Engineer: What surface does this minibinder cover on its target, a PIG-L family deacetylase from Bacillota?

Target: MYKEERKKYMENVLVIGAHPDDIELGCIGTVLKLKSAGKKIIYLVMTNGGNWEKKTYIDRLCETKNAVNSVNFDEVIIGNIKDGHLLHNPKTIDYLSNIIKKYEIDTVLCQYFKDSHQDHVNVGLSAISISSICENLLFYESLTSTEFIPNLFIDISDFEEQKKSLLRKYTSQIEKYKKRNQNLLSYIEAKDKLNGIKSCSNYSEGLMIYKMKG

Starting binder: MKLAKLIVKRVDSDADEGDNKMLEVNAYEDEYGLVRVRLNASEGSPLPSDIILDFDNIEDAIEAVKEIIEESKEALRRHGINKIESTLKIY

Here is the predicted structure of the unmutated complex.
């Protein structure tokens, strides 16, 4: 059997979140779909989370590790930046650039830079700063994103249940919203359903293309 | 480039030498200046499985490893494991 050389898009993907669970909330369905298509996925979370006083460092590492283990990412990188201290500066840009070079990243998925949380703003702007050394940059939505208007919808109907299963592993976040009389999983499912309506599918994740090579 | 290796083990009278290791920490610096810390967890470790951490500099990696080691020792003490020894090798 002969297989003709195919145009290769999104082969080595770096998915970036400022905090634990950002990626799962915003684009894990897209990531699961890319993984199911045989793409290499490097998972990067820049900070150790926001509630250090309530959990030990080991407890936070275990929560993140337990959440991501079932996906079989090609690499999981957990950063050491304190929550609220992620900056758009040369140090952050050099760090991301070195990861892009090391793993031959062609595609970056990052949270959108218009946001009420300073860490989200700064990681999004840092992704823009490194966009010259990769082929594709796309933004995913955070809970706190503003002016997020998707121009790409990824049909994740086959991955919605797996996405919810992964989110359930962040039990501290689920309980946090429950204490606020909010159901985080129902909210995310509703958002994915609304994106599905906009894109002729049962469930979708919305992305904003910053740069994509044709 | 390998930078350091740290082994944390129980000092039990009944343990075979190979069976008393609980946590192994290996630190490397790669050609791009990234510092990778691999935490390998053995049976009885406070970690559920192996963990890979990546840092943009060695100073942050050292601070994180120190914190992880202290939390590991404290967690083991809460479970009655008080005879703990650590061995550090610098390359």
């Amino acid at each position: 059997m002969y297989k003709e050389e195919r145009k290769k898009y999104m082969e080595n993907v770096l998915v970036i979140g400022a905090h634990p669970d950002d990626i799962e909330l915003g684009c894990i369905g897209t990531v699961l779909k890319l993984k199911s298509a045989g793409k290499k996925i490097i998972y990067l979370v820049m900070t150790n989370g926001g509630n250090w006083e309530k959990k030990t460092y080991i407890d936070r590492l275990c929560e993140t590790k337990n959440a991501v283990n079932s996906v079989n990412f090609d690499e999981v990188i957990i950063g050491n930046i304190k929550d609220g201290h992620l900056l758009h500066n040369p140090k952050t840009i050099d760090y991301l650039s070195n990861i892009i070079k090391k793993y031959e990243i062609d595609t970056v998925l990052c949270q959108y830079f218009k946001d009420s949380h300073q860490d989200h703003v700064n990681v999004g702007l840092s992704a823009i700063s490194i966009s010259s050394i990769c082929e594709n940059l796309l933004f995913y939505e955070s809970l706190t994103s503003t002016e997020f208007i998707p121009n790409l919808f990824i049909d994740i109907s086959d991955f919605e249940e797996q996405k919810k299963s992964l989110l359930r592993k962040y039990t501290s976040q689920i309980e946090k919203y429950k204490k606020r009389n909010q159901n985080l999983l129902s909210y995310i499912e509703a958002k994915d359903k609304l994106n599905g309506i906009k894109s002729c599918s049962n469930y979708s994740e919305g992305l904003m293309i910053y740069k994509m090579k044709g | 480039m390998k930078l350091a290796k740290l082994i944390v083990k129980r000092v039990d009278s009944d343990a075979d030498e190979g069976d008393n290791k609980m946590l192994e920490v290996n630190a490397y610096e790669d050609e791009y200046g990234l510092v990778r810390v691999r935490l390998n967890a053995s049976e009885g470790s406070p970690l559920p499985s192996d963990i890979i951490l990546d840092f943009d500099n060695i100073e942050d990696a050292i601070e994180a490893v120190k914190e992880i080691i202290e939390e590991s020792k404290e967690a083991l003490r809460r479970h009655g494991i008080n005879k703990i020894e650590s061995t550090l090798k610098i390359y």

Analyst: It covers an exposed strand and the neighbouring helices. All structures and binding changes here are computed predictions, not measurements.

Engineer: The first round is R36M. Binder Arg36, on strand 3, hydrogen-bonds to target Tyr103 but sits near the like-charged Lys102. Does this edit weaken binding?

Analyst: Yes, predicted binding is weaker. Methionine would remove both the repulsion and the hydrogen bond, but no reliable pose emerges to show the consequences.

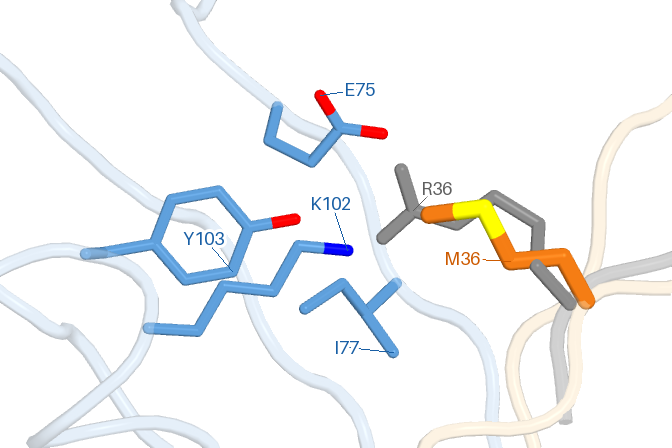
R36M near target Lys102 and Tyr103, with the old side chain gray, the new one orange and target residues blue. Throughout, dashed lines are the polar contacts of just the one model drawn; the text goes by what most predictions agree on, which may be fewer bonds.

Engineer: Does R36S, replacing that same partner of target Tyr103, cost us anything?

Analyst: Yes, a great deal of predicted binding. The pose is uncertain, though serine is probably too short to reach Tyr103.

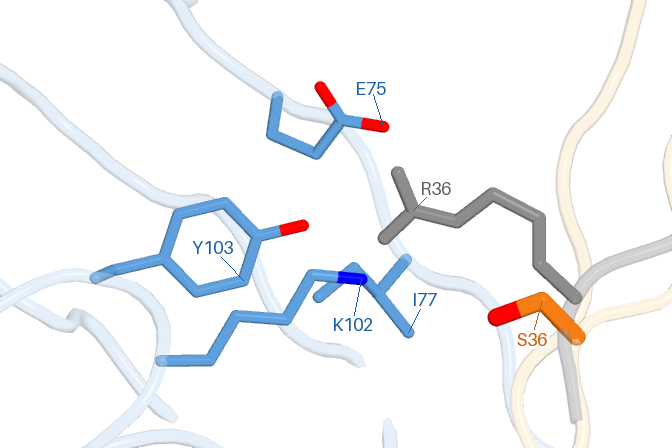
R36S near target Lys102 and Tyr103.

Engineer: True or false: R36K, keeping the positive charge beside target Tyr103, would outperform the running best.

Analyst: False, it is predicted to underperform badly, with no dependable pose. Charge alone apparently cannot replace arginine's flat, hydrogen-bonding tip.

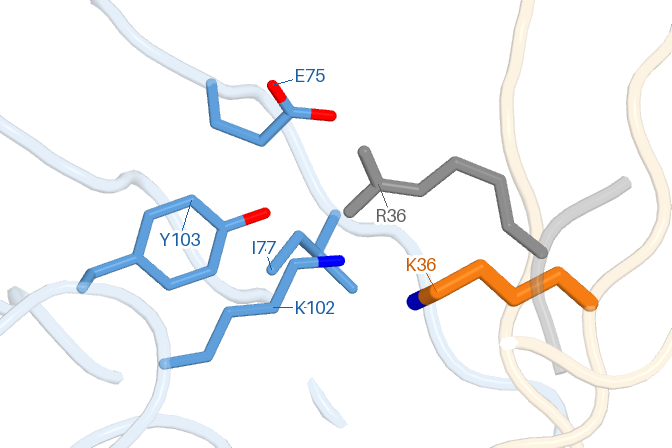
R36K with target Glu75, Lys102 and Tyr103.

Engineer: R36H offers target Tyr103 a polar ring instead. In deciding what to keep, should we expect worse binding?

Analyst: Yes, far worse in the prediction. Its placement is unresolved, but histidine may lack the reach. The starting design remains the running best.

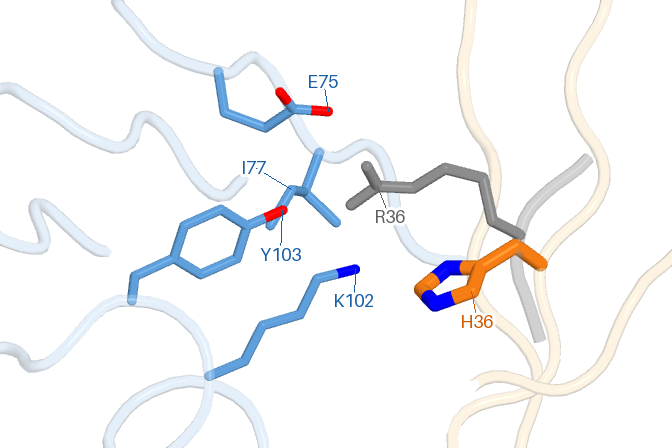
R36H with target Ile77, Lys102 and Tyr103.

Engineer: Binder Leu34, also on strand 3, rests against target Tyr95 and Asn98. Will L34Y engage the target more strongly?

Analyst: Yes, much more strongly as modelled, so it carries forward. Tyr34 lies against target Lys91 and Tyr95. Its ring may suit that helix surface in this version of the binder.

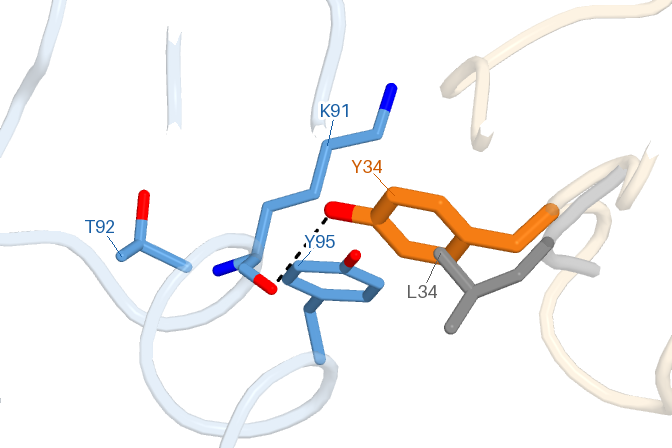
L34Y near target Lys91, Thr92 and Tyr95, with the old binder laid onto the new pose.

Engineer: Binder Tyr32, in a loop, now touches target Asn98. If Y32T were built, would it beat the running best?

Analyst: Probably not; they are predicted to be about even, so Tyr32 stays. Thr32 touches target Asp94 instead, while the binder gains a backbone hydrogen bond with target Asn80 and loses one with Val76. These trades may cancel.

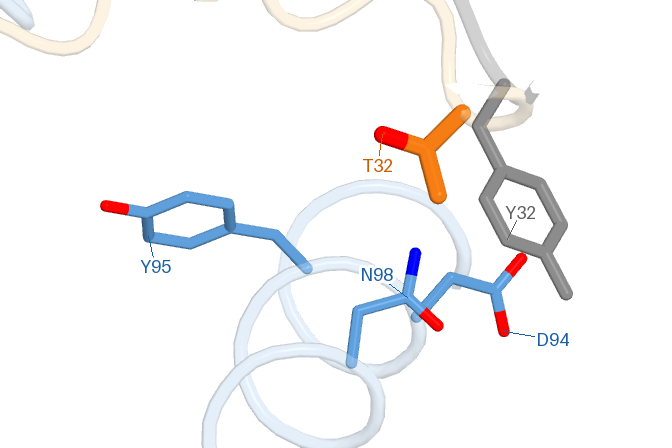
Y32T near target Asp94, Tyr95 and Asn98.

Engineer: Binder Asp54, on strand 4, touches target Ile77, hydrogen-bonds to Tyr95, and bonds through its backbone to Ile78 and Asn80. Does D54Y make a weaker binder?

Analyst: Yes, far weaker by prediction. No trustworthy pose results, but a bulky ring may fit poorly where aspartate meets Tyr95.

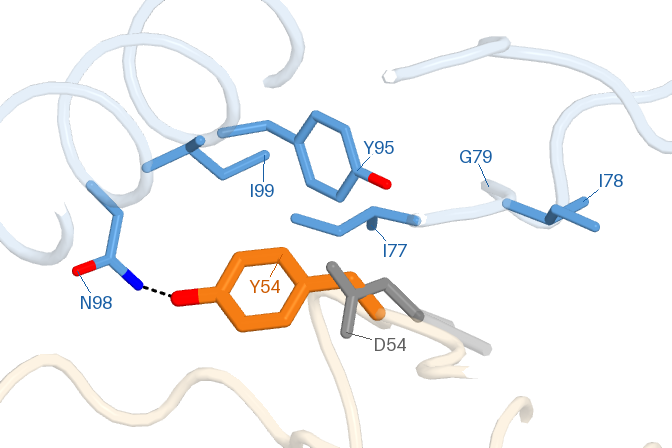
D54Y near target Ile77, Ile78 and Tyr95.

Engineer: Binder Tyr32 contacts target Asn98, and binder Phe55, on strand 4, leans on target Asn80. Does Y32L/F55S cost us anything?

Analyst: Yes, the computed loss is large. Leu32 finds no lasting contact, while Ser55 hydrogen-bonds to Asn80. The binder shifts, gaining some contacts but losing its Tyr34 packing on target Tyr95, its Arg36 bond to target Tyr103 and its Arg38 salt bridge to target Glu75. That may explain the loss, though neither edit is isolated.

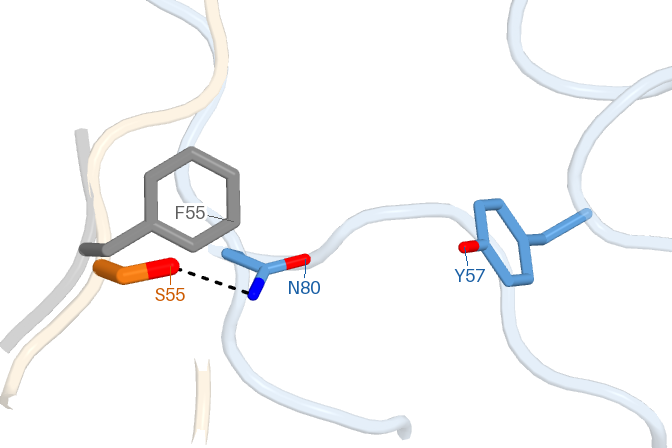
F55S near target Tyr57 and Asn80.

Engineer: Binder Ser49, in a loop, hydrogen-bonds to target Lys65 and Asn69, as binder Arg36 does to target Tyr103. True or false: R36V/S49E would outperform the running best.

Analyst: False, it is expected to fall far below, and its pose is uncertain. That fits the earlier Arg36 replacements, but the share due to S49E is unknown.

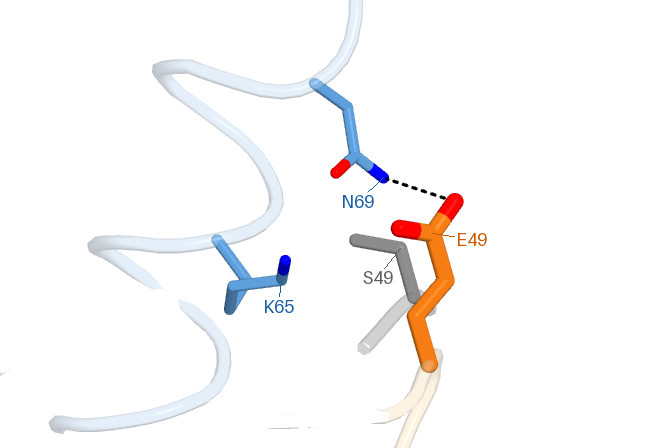
S49E near target Lys65 and Asn69.

Engineer: Binder Asp50, on strand 4, has a backbone hydrogen bond to target Lys65. Should D50G bind worse than the running best?

Analyst: No, it is predicted to bind better, and joins L34Y. Gly50 only grazes target Val76. Elsewhere, binder Glu31 gains a salt bridge with target Lys102, binder Arg36 settles against that lysine, and binder Tyr34 bonds to target Tyr95's backbone. Glycine's flexibility may permit this adjustment.

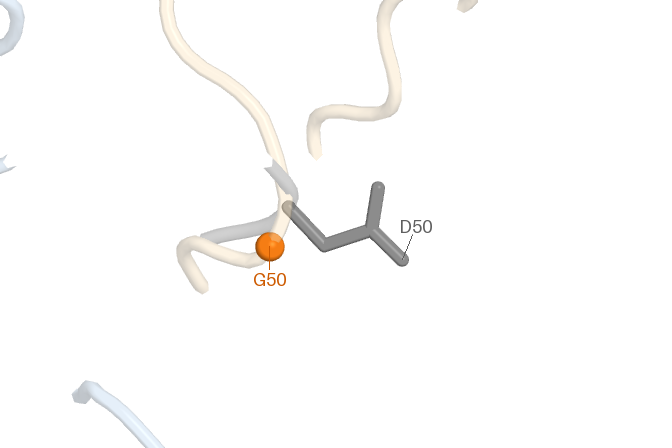
D50G, with no target residue close enough to draw.

Engineer: Binder Phe55 touches target Asn80, and binder Asp56, in the following loop, forms a salt bridge with target Lys91. Will F55N/D56R engage more strongly?

Analyst: No, much less strongly as modelled. Asn55 hydrogen-bonds to Asn80, and Arg56 touches target Ile81 but puts positive charge beside Lys91. Repulsion, loss of the aromatic ring, or both could be responsible.

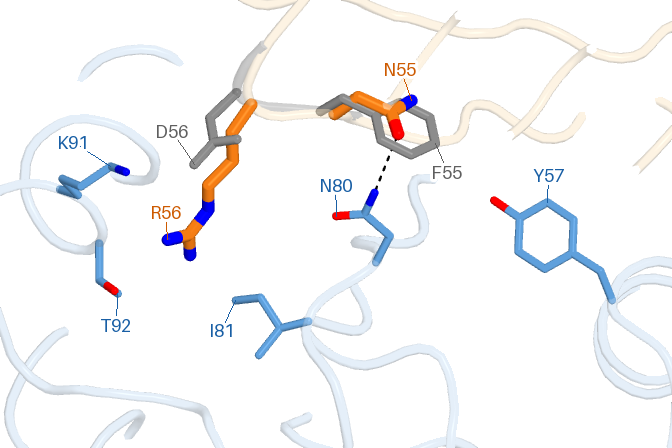
F55N/D56R near target Asn80, Ile81 and Lys91.

Engineer: On strand 4, binder Ile52 and Asp54 pair with the target's backbone and touch its Ile77, with Asp54 also bonding to target Tyr95. If built, would I52G/D54W beat the running best?

Analyst: Probably not; it is predicted to fall short. Gly52 keeps its backbone bonds but leaves Ile77. Trp54 spreads over target Ile77, Gly79, Ile81 and Tyr95, yet loses the hydrogen bonds to Tyr95 and Asn80. The added packing seemingly cannot repay the pair's losses.

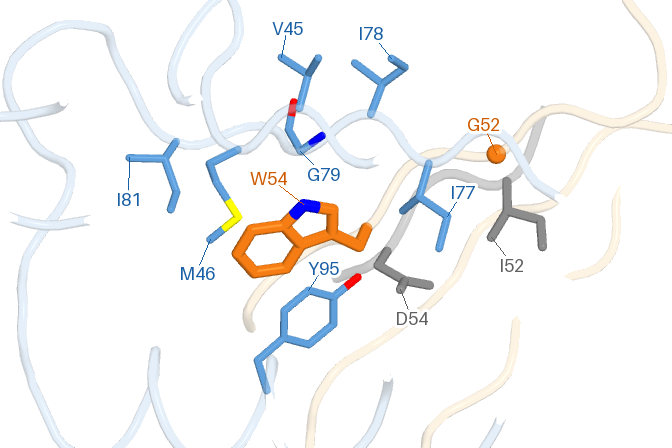
I52G/D54W near target Ile77, Gly79, Ile81 and Tyr95.

Engineer: Binder Tyr34 now touches target Tyr95 and Asn98 and bonds to Tyr95's backbone. Binder Ile69, in helix 1, has no consistent target contact. Does Y34L/I69L weaken binding?

Analyst: No, predicted binding is stronger, and both edits carry forward. Leu34 nestles against target Tyr95, Asn98, Ile99 and Lys102, and binder Leu39 reaches target Leu61. Leu69 stays off the interface but might alter internal packing. Since tyrosine beat leucine earlier, the preference at 34 may depend on the surrounding sequence, or I69L may supply the gain.

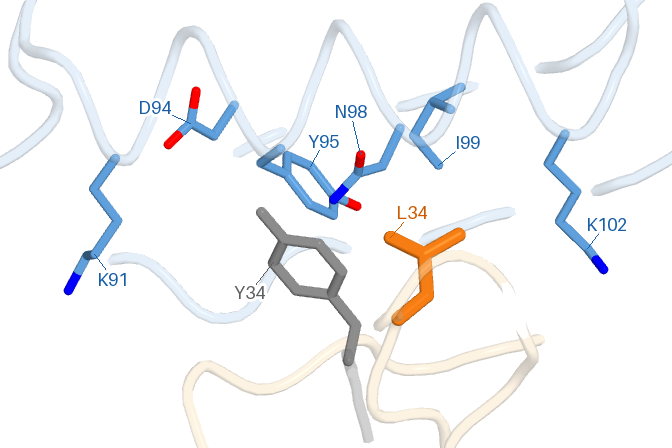
Y34L near target Tyr95, Asn98, Ile99 and Lys102.

Engineer: Binder Arg38, on strand 3, forms a salt bridge with target Glu75. Does R38A cost us anything?

Analyst: No, predicted binding roughly holds, and the running best stays. Ala38 makes no stable contact, suggesting the bridge adds little.

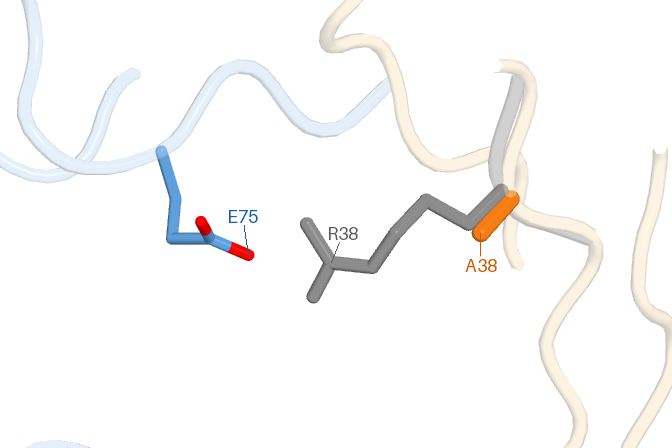
R38A near target Glu75.

Engineer: Binder Gly50 just brushes target Lys65 and Val76. True or false: G50N would outperform the running best.

Analyst: False, the prediction is about a tie, so Gly50 stays. Asn50 restores the backbone bond to Lys65. Perhaps shedding aspartate's charge matters more here than gaining glycine's flexibility.

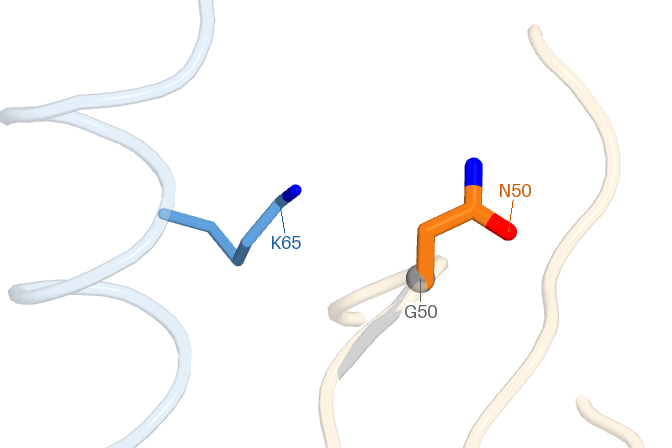
G50N near target Lys65.

Engineer: Which design is best overall?

Analyst: The one from the Y34L/I69L round, predicted to bind far better than the start. With position 34 back to leucine, its net edits are D50G/I69L, whose own contacts do not explain the gain.

Final binder: MKLAKLIVKRVDSDADEGDNKMLEVNAYEDEYGLVRVRLNASEGSPLPSGIILDFDNIEDAIEAVKEILEESKEALRRHGINKIESTLKIY

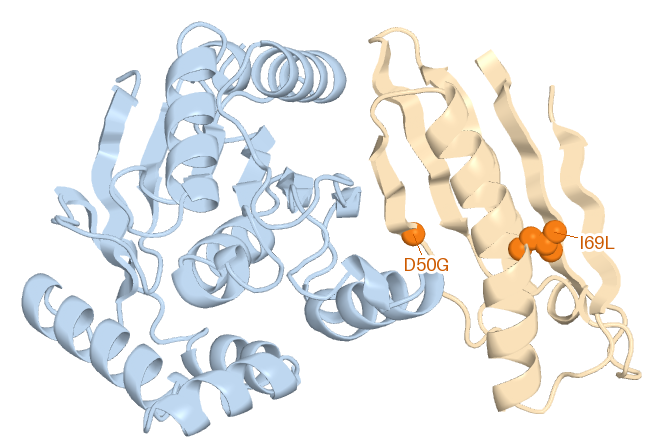
The final complex, with the target pale blue, the binder pale orange and side chains differing from the start as orange spheres.

Engineer: What does this target want from a binder?

Analyst: The predictions favor a strand pairing with target Val76 and Ile78 through binder positions 52 and 54. Alongside, the binder's hydrophobic Ile51, Leu53 and Phe55 cover the target patch around Tyr57, Leu61 and Ile78, while binder Glu71 bonds to the backbone of target Tyr57 and Ile58.

On the binder, they favor arginine at 36 for target Tyr103, compact aspartate at 54 for target Tyr95, and probably an acid at 56 for target Lys91. Position 34 suits leucine or tyrosine, depending on context, and 50 suits neutral glycine or asparagine. Threonine at 32 and alanine at 38 are tolerated.

The predictions argue against replacing Arg36 or putting large rings at 54. Judging only from paired edits, they also disfavor small polar residues at 55 and positive charge at 56.